# Fitting a minibinder to a helix-turn-helix protein

How do you cover a greasy surface that has charges scattered through it? The target here, a helix-turn-helix protein, presents a helical stretch where phenylalanines, leucines and a tryptophan sit among lysines, arginines and aspartates. A binder has to shield the nonpolar groups from water without burying a charge that lacks a partner.

The target sequence: MSNVSRIHSNKTPQRIHYIPEWAETRHLKQVNIVEELNVDKGLVSKWFKGTLPKPEYLEKLAALFGTDVQGLFREPHDDWLAKFFRDKTEEQKDRAISMLKLFFDQQGNGTGTDGK

The starting design, an 80-residue helical minibinder: SSPASRRLLALLRMFMRRLAAAGGRAEAVLRQLAMAILPLGPSPEEAARLVYRESSGSPDAERYAREFKRVYREVRRELQ

A model of the two together, with the target as the first chain:
């Protein structure tokens, strides 16, 4: 038997995933996840307490929440922001930046660097 | 994350602080924000979520997101 399977960390994080937060943002209770994934209620309860699901369940949970497996390990808002900006070109971002700076300077913040 | 994305988020946060201080000028601030993010091409739902995220921690975040959604739709319609 491999000794790797018996290594115990003295400081194991209780939860490293954001499955409860994803369920909350999707308005899914544990019973809804039990039904959608056809898994034992006890297993879902353990996940919400911090147990890391096996890979096949991570993929099913990601699909259920409308994200990918990596997204389960980020807060839903942080994952959404990353994906939101992934679809934008640098030109789109630069234009928005220029507009924001223009409107911010129009408020006369007094720290503008306009040449005279 | 790209440098442009970080700069954009930093500016959005500055605008959220301005919105929080705007009082009766909140509508004007929201219209400026809508014109600035229009080049990014978000749906109204995405635009509202962006505002909600960047005003998280404010008790008014949900109200700002709803108000922005309406203002963003108006600005989009006016400029198209």
């Amino acid at each position: 038997m491999s000794n790797v399977s018996r290594i115990h960390s003295n400081k194991t994080p209780q939860r490293i995933h954001y499955i409860p937060e994803w369920a909350e943002t999707r308005h899914l209770k544990q019973v809804n996840i039990v039904e959608e994934l056809n898994v034992d209620k006890g297993l879902v309860s353990k996940w919400f307490k911090g147990t890391l699901p096996k890979p096949e369940y991570l993929e099913k949970l990601a699909a259920l929440f409308g994200t990918d497996v990596q997204g389960l390990f980020r807060e839903p808002h942080d994952d959404w922001l990353a994906k939101f900006f992934r679809d934008k070109t640098e030109e789109q971002k630069d234009r928005a930046i220029s507009m924001l700076k223009l409107f911010f300077d129009q408020q006369g913040n007094g720290t503008g660097t306009d040449g005279k | 994350s790209s440098p442009a994305s970080r700069r954009l988020l930093a500016l959005l946060r500055m605008f959220m602080r301005r919105l929080a201080a705007a009082g009766g000028r909140a509508e004007a601030v929201l219209r400026q924000l809508a014109m600035a993010i229009l080049p990014l091409g978000p749906s109204p739902e995405e635009a509202a979520r962006l505002v909600y995220r960047e005003s998280s921690g404010s008790p008014d975040a949900e109200r700002y997101a709803r108000e922005f959604k309406r203002v963003y739709r108006e600005v989009r319609r006016e400029l198209q």

All structures and binding changes below are computed, not measured in the lab. Each round applies three mutations to the baseline, the best design so far.

## Round 1: L8I, L40F, P42I

What happens when three nonpolar side chains change shape?

Result: Predicted affinity is far lower. In the baseline, binder Leu8 on helix 1 rests against target Phe85, Ala96 and Ile97, Leu40 on helix 2 nestles among target Lys88, Gln92, Lys93 and Ala96, and loop residue Pro42 meets target Phe84. The variant cannot be placed reliably, suggesting that shape matters as well as greasiness.

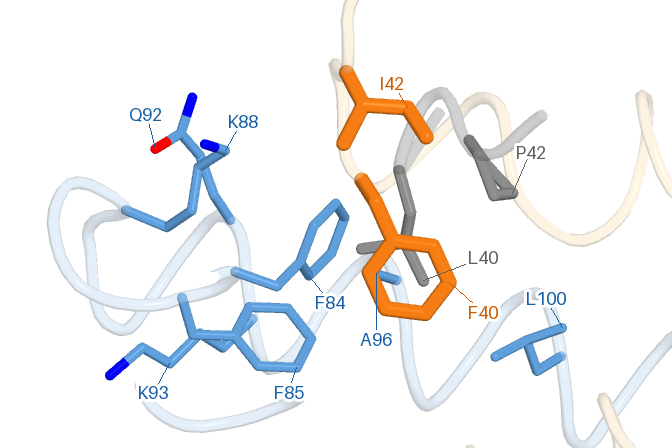
L40F and P42I near target Phe84, Lys88 and Gln92, with old side chains gray, new ones orange and target residues blue. The close-ups each come from a single predicted structure, whose polar contacts are dashed; the text counts only contacts that most of the models share.

## Round 2: M35L, A36S, L40P

How does helix 2 respond to leucine, serine and proline?

Result: Computed binding goes down sharply, leaving no dependable pose. Binder Met35 and Ala36 originally share target Phe103, with Ala36 also touching target Met99 and Leu100. Serine brings a hydroxyl to that oily patch, and proline may distort the backbone where Leu40 hydrogen-bonds to target Lys88.

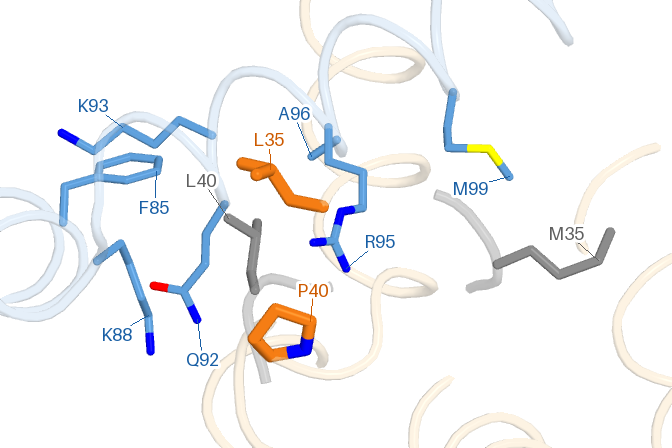
L40P and M35L overlaid on the baseline pose, near target Lys88, Gln92 and Met99.

## Round 3: A36W, P39E, G41Q

What do extra bulk and a negative charge do around the end of helix 2?

Result: The set is computed to be strongly unfavorable, and its geometry is uncertain. Tryptophan may be too large for binder Ala36's niche. Binder Pro39 originally contacts target Gln92 and Arg95, while Gly41 has no steady partner, but their effects cannot be separated here.

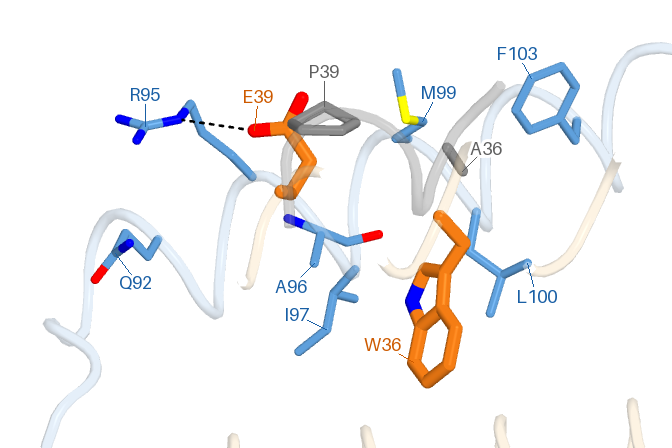
A36W and P39E with target Arg95, Met99, Leu100 and Phe103.

## Round 4: F15L, R18Q, Q32E

What follows from removing a ring and making the binder more negative?

Result: The modelled interaction gets weaker. In the baseline, binder Phe15, Arg18 and Gln32 surround target Phe103, and Arg18 hydrogen-bonds to its backbone. The new contacts are unresolved, but shorter side chains at 15 and 18 plausibly cover less of this aromatic patch.

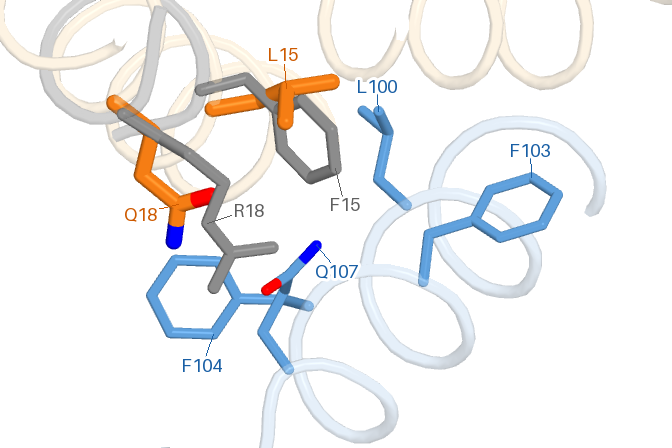
R18Q and F15L overlaid on the baseline pose, beside target Phe103 and Phe104.

## Round 5: F15M, E46L, L50E

What if helix 3 swaps a glutamate and a leucine while helix 1 takes a methionine?

Result: These mutations are predicted to impair binding severely, and no clear pose emerges. Binder Glu46 and Leu50 normally lean on target Trp80, and Phe15 on target Leu100, Phe103 and Phe104. A charge at 50 or the missing ring at 15 could spoil that packing.

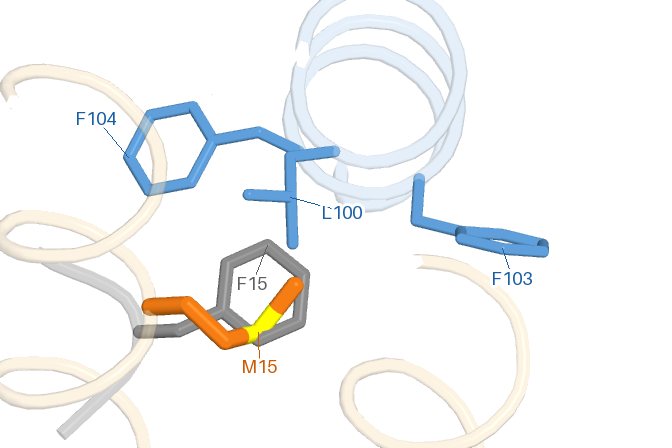
F15M overlaid on the baseline pose, facing target Leu100, Phe103 and Phe104.

## Round 6: R7K, L40K, E46T

How do two lysines and a threonine fare?

Result: Predicted affinity is much lower, so the starting design remains the baseline. Binder Arg7 only grazes target Ile97, and Glu46 lies against target Trp80 and Phe84. Without a trustworthy pose the cause is a guess, but Lys40 would put a positive charge between target Lys88 and Lys93.

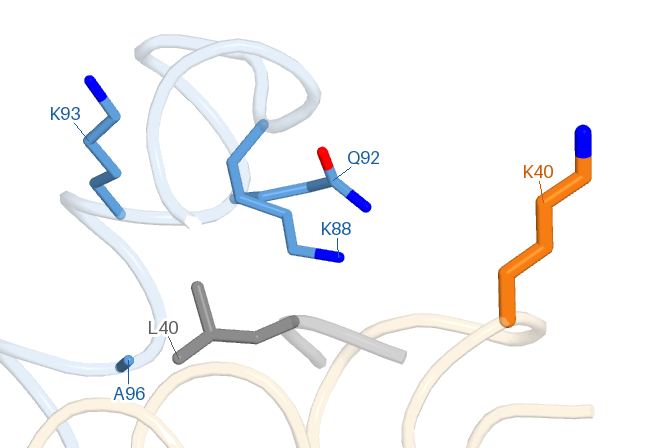
L40K overlaid on the baseline pose, among target Lys88, Gln92, Lys93 and Ala96.

## Round 7: S2R, M35W, P39E

What comes of tryptophan and glutamate on helix 2, with arginine near the N-terminus?

Result: Computed binding goes up, and this variant becomes the baseline. Binder Glu39 trades proline's backbone hydrogen bond to target Gln92 for a salt bridge with target Arg95, and also touches target Ala96 and Met99. Trp35 keeps methionine's contact with target Phe103 using a broader, aromatic surface. Arg2 loses serine's hydrogen bond to target Lys93.

The salt bridge and the ring are plausible contributors, though neither is isolated. P39E also appears in round 3, which suggests that its companions cause the loss there.

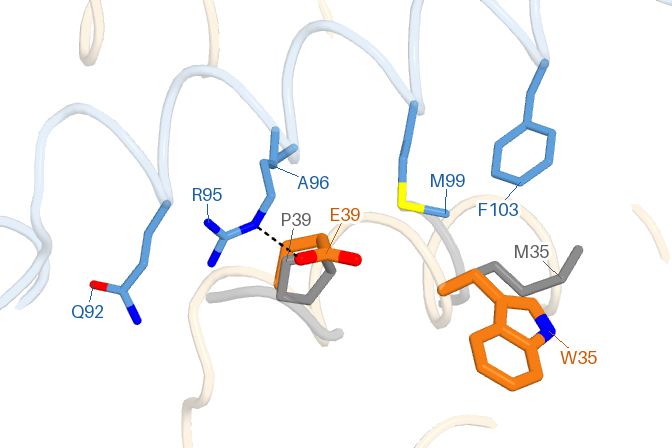
P39E and M35W with target Arg95, Ala96, Met99 and Phe103.

## Round 8: R2S, E39P, S56Y

What if positions 2 and 39 revert while the loop after helix 3 gains a tyrosine?

Result: The modelled interaction gets much weaker. Binder Pro39 regains its backbone hydrogen bond to target Gln92 but gives up the salt bridge to target Arg95, a likely cost. Ser2 only brushes target Glu90 and Lys93, and Tyr56 scarcely reaches target Phe73.

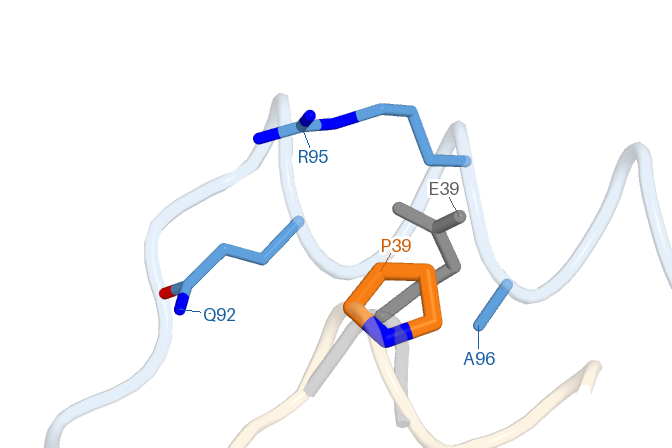
E39P near target Gln92, Arg95 and Ala96, with the old binder overlaid on the new pose.

## Round 9: F15Q, R18E, E39D

How does the binder take a polar substitution, a charge reversal and a shorter acid?

Result: The combination is computed to be highly unfavorable, with no settled pose. Glutamine probably replaces binder Phe15's nonpolar packing poorly. Glutamate cannot donate Arg18's hydrogen bonds to the backbone of target Phe103 and Phe104, and Asp39 may reach target Arg95 less easily.

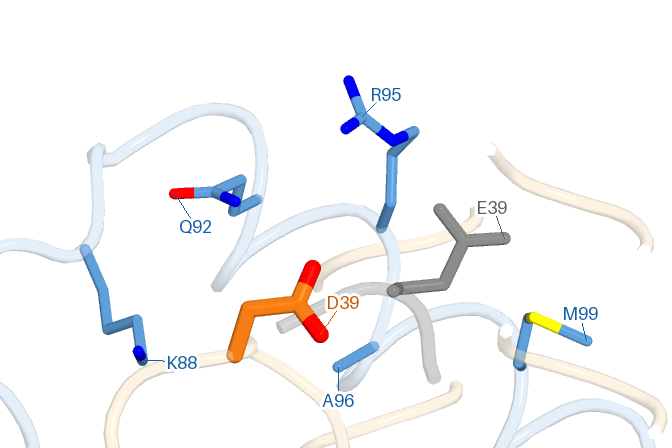
E39D overlaid on the baseline pose, near target Arg95, Ala96 and Met99.

## Round 10: S1N, L12P, R25M

What does a proline in helix 1 do alongside two loop mutations?

Result: Computed binding drops steeply, and the variant's placement is unclear. Binder Leu12 ordinarily touches target Leu100, and proline, lacking a backbone NH, could disrupt both that contact and the helix. Ser1 bonds to target Lys93 through its backbone and Arg25 has no steady partner, making them less likely causes.

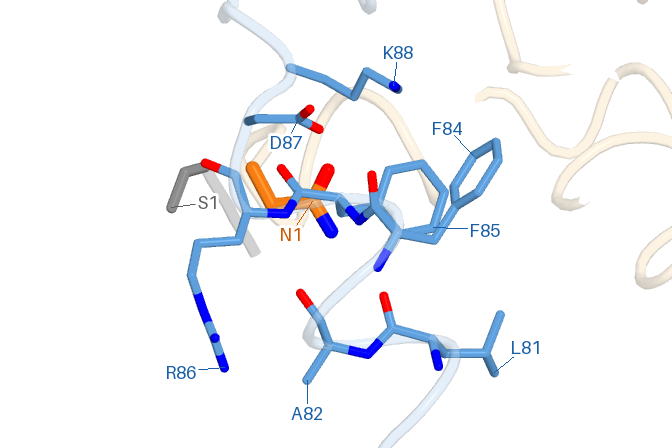
S1N overlaid on the baseline pose, with target Phe85, Arg86 and Lys88.

## Round 11: E39L, P42V, E74R

What happens when two glutamates and a loop proline are replaced?

Result: Predicted affinity falls a long way, with no reliable structure to inspect. Leucine cannot form binder Glu39's salt bridge to target Arg95, and valine may loosen the loop where Pro42 meets target Phe84. Binder Glu74, on helix 4, has no steady target contact to lose.

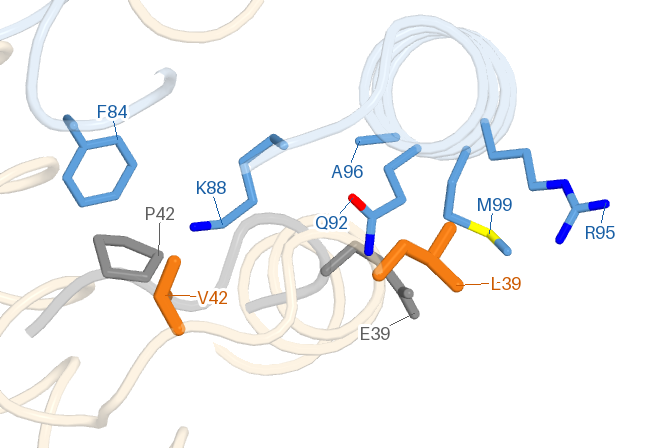
E39L and P42V with target Phe84, Arg95 and Met99.

## Round 12: R7K, R18K, A36R

How do two arginine-to-lysine swaps combine with a new arginine on helix 2?

Result: They are predicted to impair binding greatly, and the pose is undetermined. Binder Ala36 sits against target Leu100, where a long, charged side chain probably fits badly. Lys18 keeps its charge but may not reproduce arginine's hydrogen bonds to the target backbone.

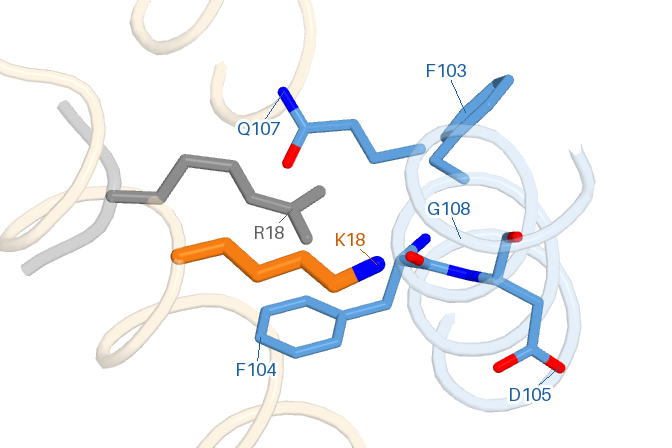
R18K overlaid on the baseline pose, beside target Phe103, Phe104 and Gln107.

## Round 13: S5M, R18H, W35I

What about methionine and histidine on helix 1, with isoleucine on helix 2?

Result: The modelled interaction is far weaker, and its contacts cannot be assigned. Methionine lacks the hydroxyl of binder Ser5, which hydrogen-bonds to target Lys93. Histidine has less reach than Arg18, and isoleucine offers target Phe103 less surface than Trp35. Any of these could matter.

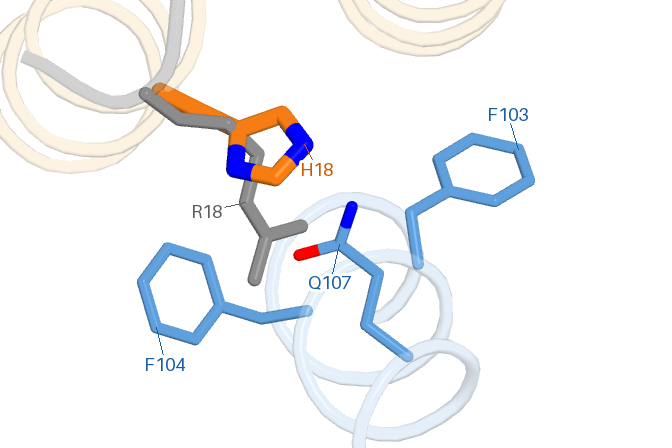
R18H overlaid on the baseline pose, with target Phe103, Phe104 and Gln107.

## Round 14: R7E, Y52R, E54L

What does redistributing charge across helices 1 and 3 do?

Result: The change is computed to be favorable and is carried forward. Where binder Arg7 only skims target Ile97, Glu7 lies against it and forms a salt bridge with target Lys101. Arg52 makes glancing contact with target Glu24, while Leu54 loses glutamate's faint contact with target His77 and Leu81.

Charge pairing at position 7 is an appealing explanation, but other contacts shift too, including a salt bridge gained between binder Arg53 and target Asp78.

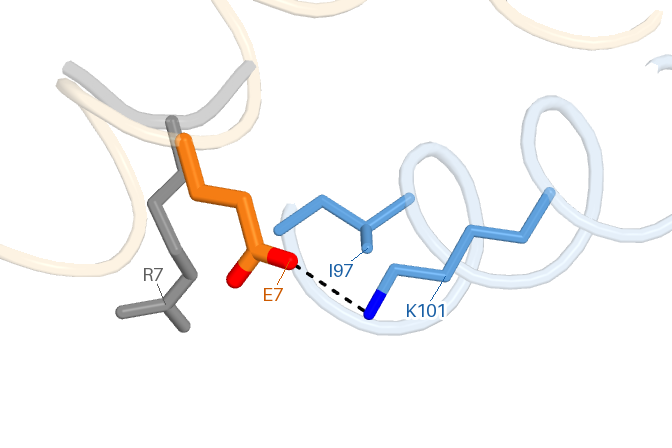
R7E with target Ile97 and Lys101, the old binder overlaid on the new pose.

## Round 15: S5R, A36M, E46V

What if two small residues grow and a glutamate becomes valine?

Result: Computed binding goes down heavily, without a credible pose. Arginine puts a like charge where binder Ser5 bonds to target Lys93, and methionine may overfill Ala36's space beside target Leu100. Binder Glu46 hardly touches target Trp80 in this baseline, so its replacement may matter less.

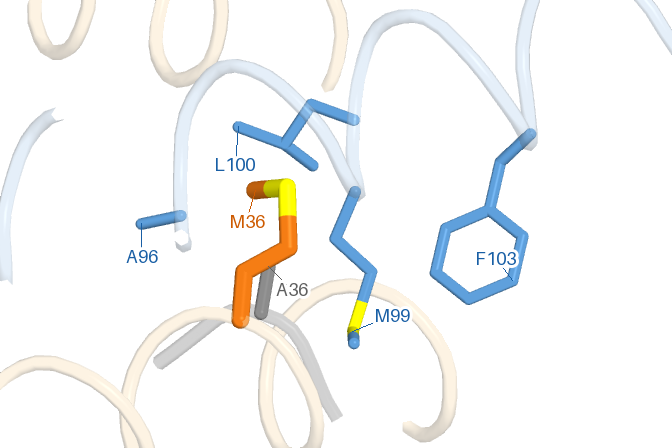
A36M overlaid on the baseline pose, near target Met99, Leu100 and Phe103.

## Round 16: R2S, R53M, S56Y

How do two mutations from round 8 fare with a methionine on helix 3?

Result: They are predicted to improve binding, giving a new baseline. Binder Ser2 recovers its hydrogen bond to target Lys93, replacing an arginine that sits close to the like-charged target Arg86. Met53 gives up the salt bridge with target Asp78, keeps target Trp80 and Leu81, and adds target His77. Tyr56 also meets that histidine, whereas serine touches target Glu24.

Added packing and less repulsion may outweigh the lost bridge. The outcome also points toward E39P as the liability in round 8, although the backgrounds differ.

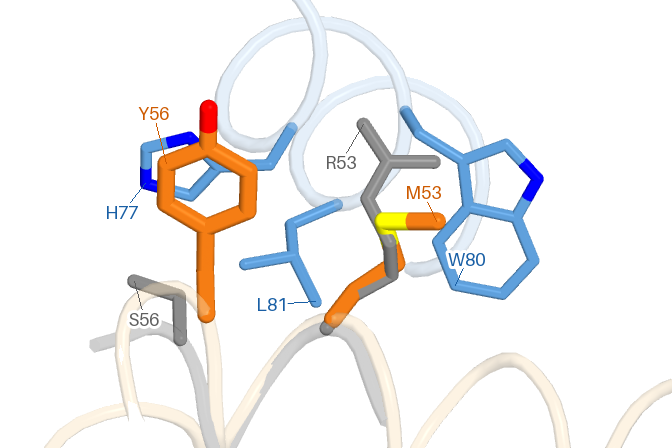
R53M and S56Y with target His77, Trp80 and Leu81, the old binder overlaid on the new pose.

## Round 17: S2Y, L8Y, L40D

What is the effect of two tyrosines and an aspartate?

Result: Predicted affinity is far lower, and the arrangement is uncertain. Tyrosine may crowd binder Leu8's slot by target Phe85 and Ile97, or disturb Ser2's bond to target Lys93. Asp40 would have target lysines nearby, but probably cannot replace leucine's packing.

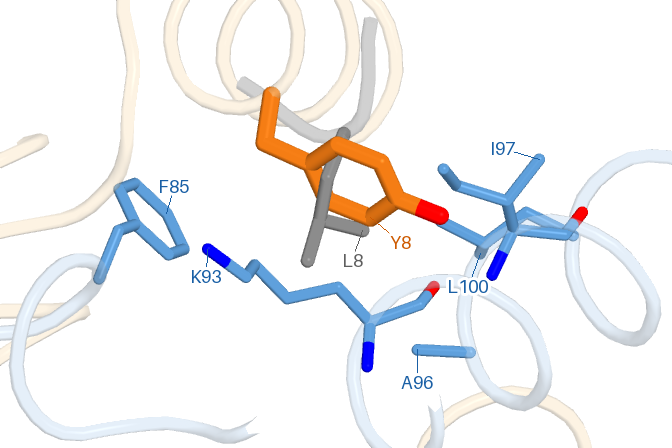
L8Y overlaid on the baseline pose, among target Phe85, Lys93, Ala96 and Ile97.

## Round 18: W35M, E39S, Y56R

What do smaller side chains on helix 2 and a loop arginine bring?

Result: The modelled interaction gets weaker, and the baseline stands. Binder Ser39 hydrogen-bonds to target Gln92 and Ala96 but loses the salt bridge to target Arg95. Met35 keeps target Phe103 and loses target Met99. Arg56 stays against target His77, adding a hydrogen bond to it and a salt bridge with target Glu75. These new polar contacts apparently do not repay the losses.

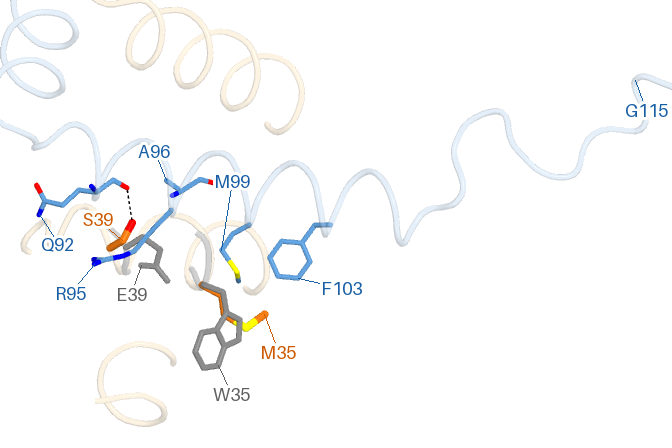
E39S and W35M with target Gln92, Arg95, Met99 and Phe103.

## The final design: R7E, M35W, P39E, Y52R, R53M, E54L, S56Y

The round 16 variant ranks best overall, with far higher predicted affinity than the start and a confidently modelled interface.

Its sequence: SSPASRELLALLRMFMRRLAAAGGRAEAVLRQLAWAILELGPSPEEAARLVRMLSYGSPDAERYAREFKRVYREVRRELQ

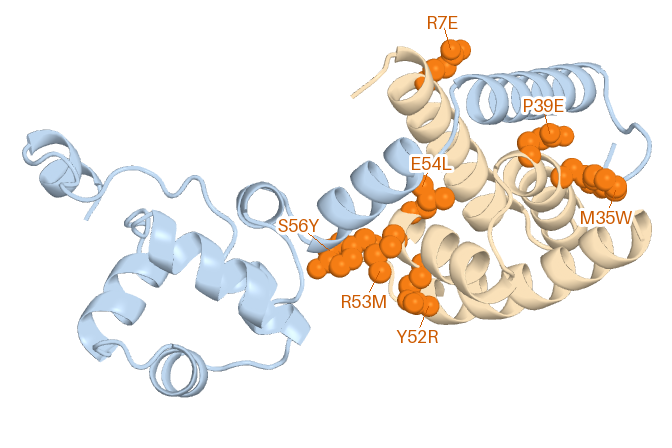
The final complex, with the target pale blue, the binder pale orange and side chains that differ from the start as orange spheres.

## What this target wants

The predictions favor a closely fitted nonpolar core. Binder Leu8, Leu11, Leu12 and Leu40 cover the target from Phe84 to Leu100, aromatic Phe15 and Trp35 meet target Phe103, and Ala36 stays small. Binder Pro42, Leu50, Met53 and Tyr56 extend the packing across target Phe84, Trp80 and His77.

Around that core, they favor glutamates at binder positions 7 and 39, facing target Lys101 and Arg95, serines at 2 and 5 for target Lys93, and arginine at 18 beside target Phe104.

Because mutations come in groups, single-position lessons remain inferences. Still, the predictions argue against enlarging binder Ala36, replacing Leu8, Phe15, Arg18 or Leu40, putting proline inside helix 1, or giving up Glu39.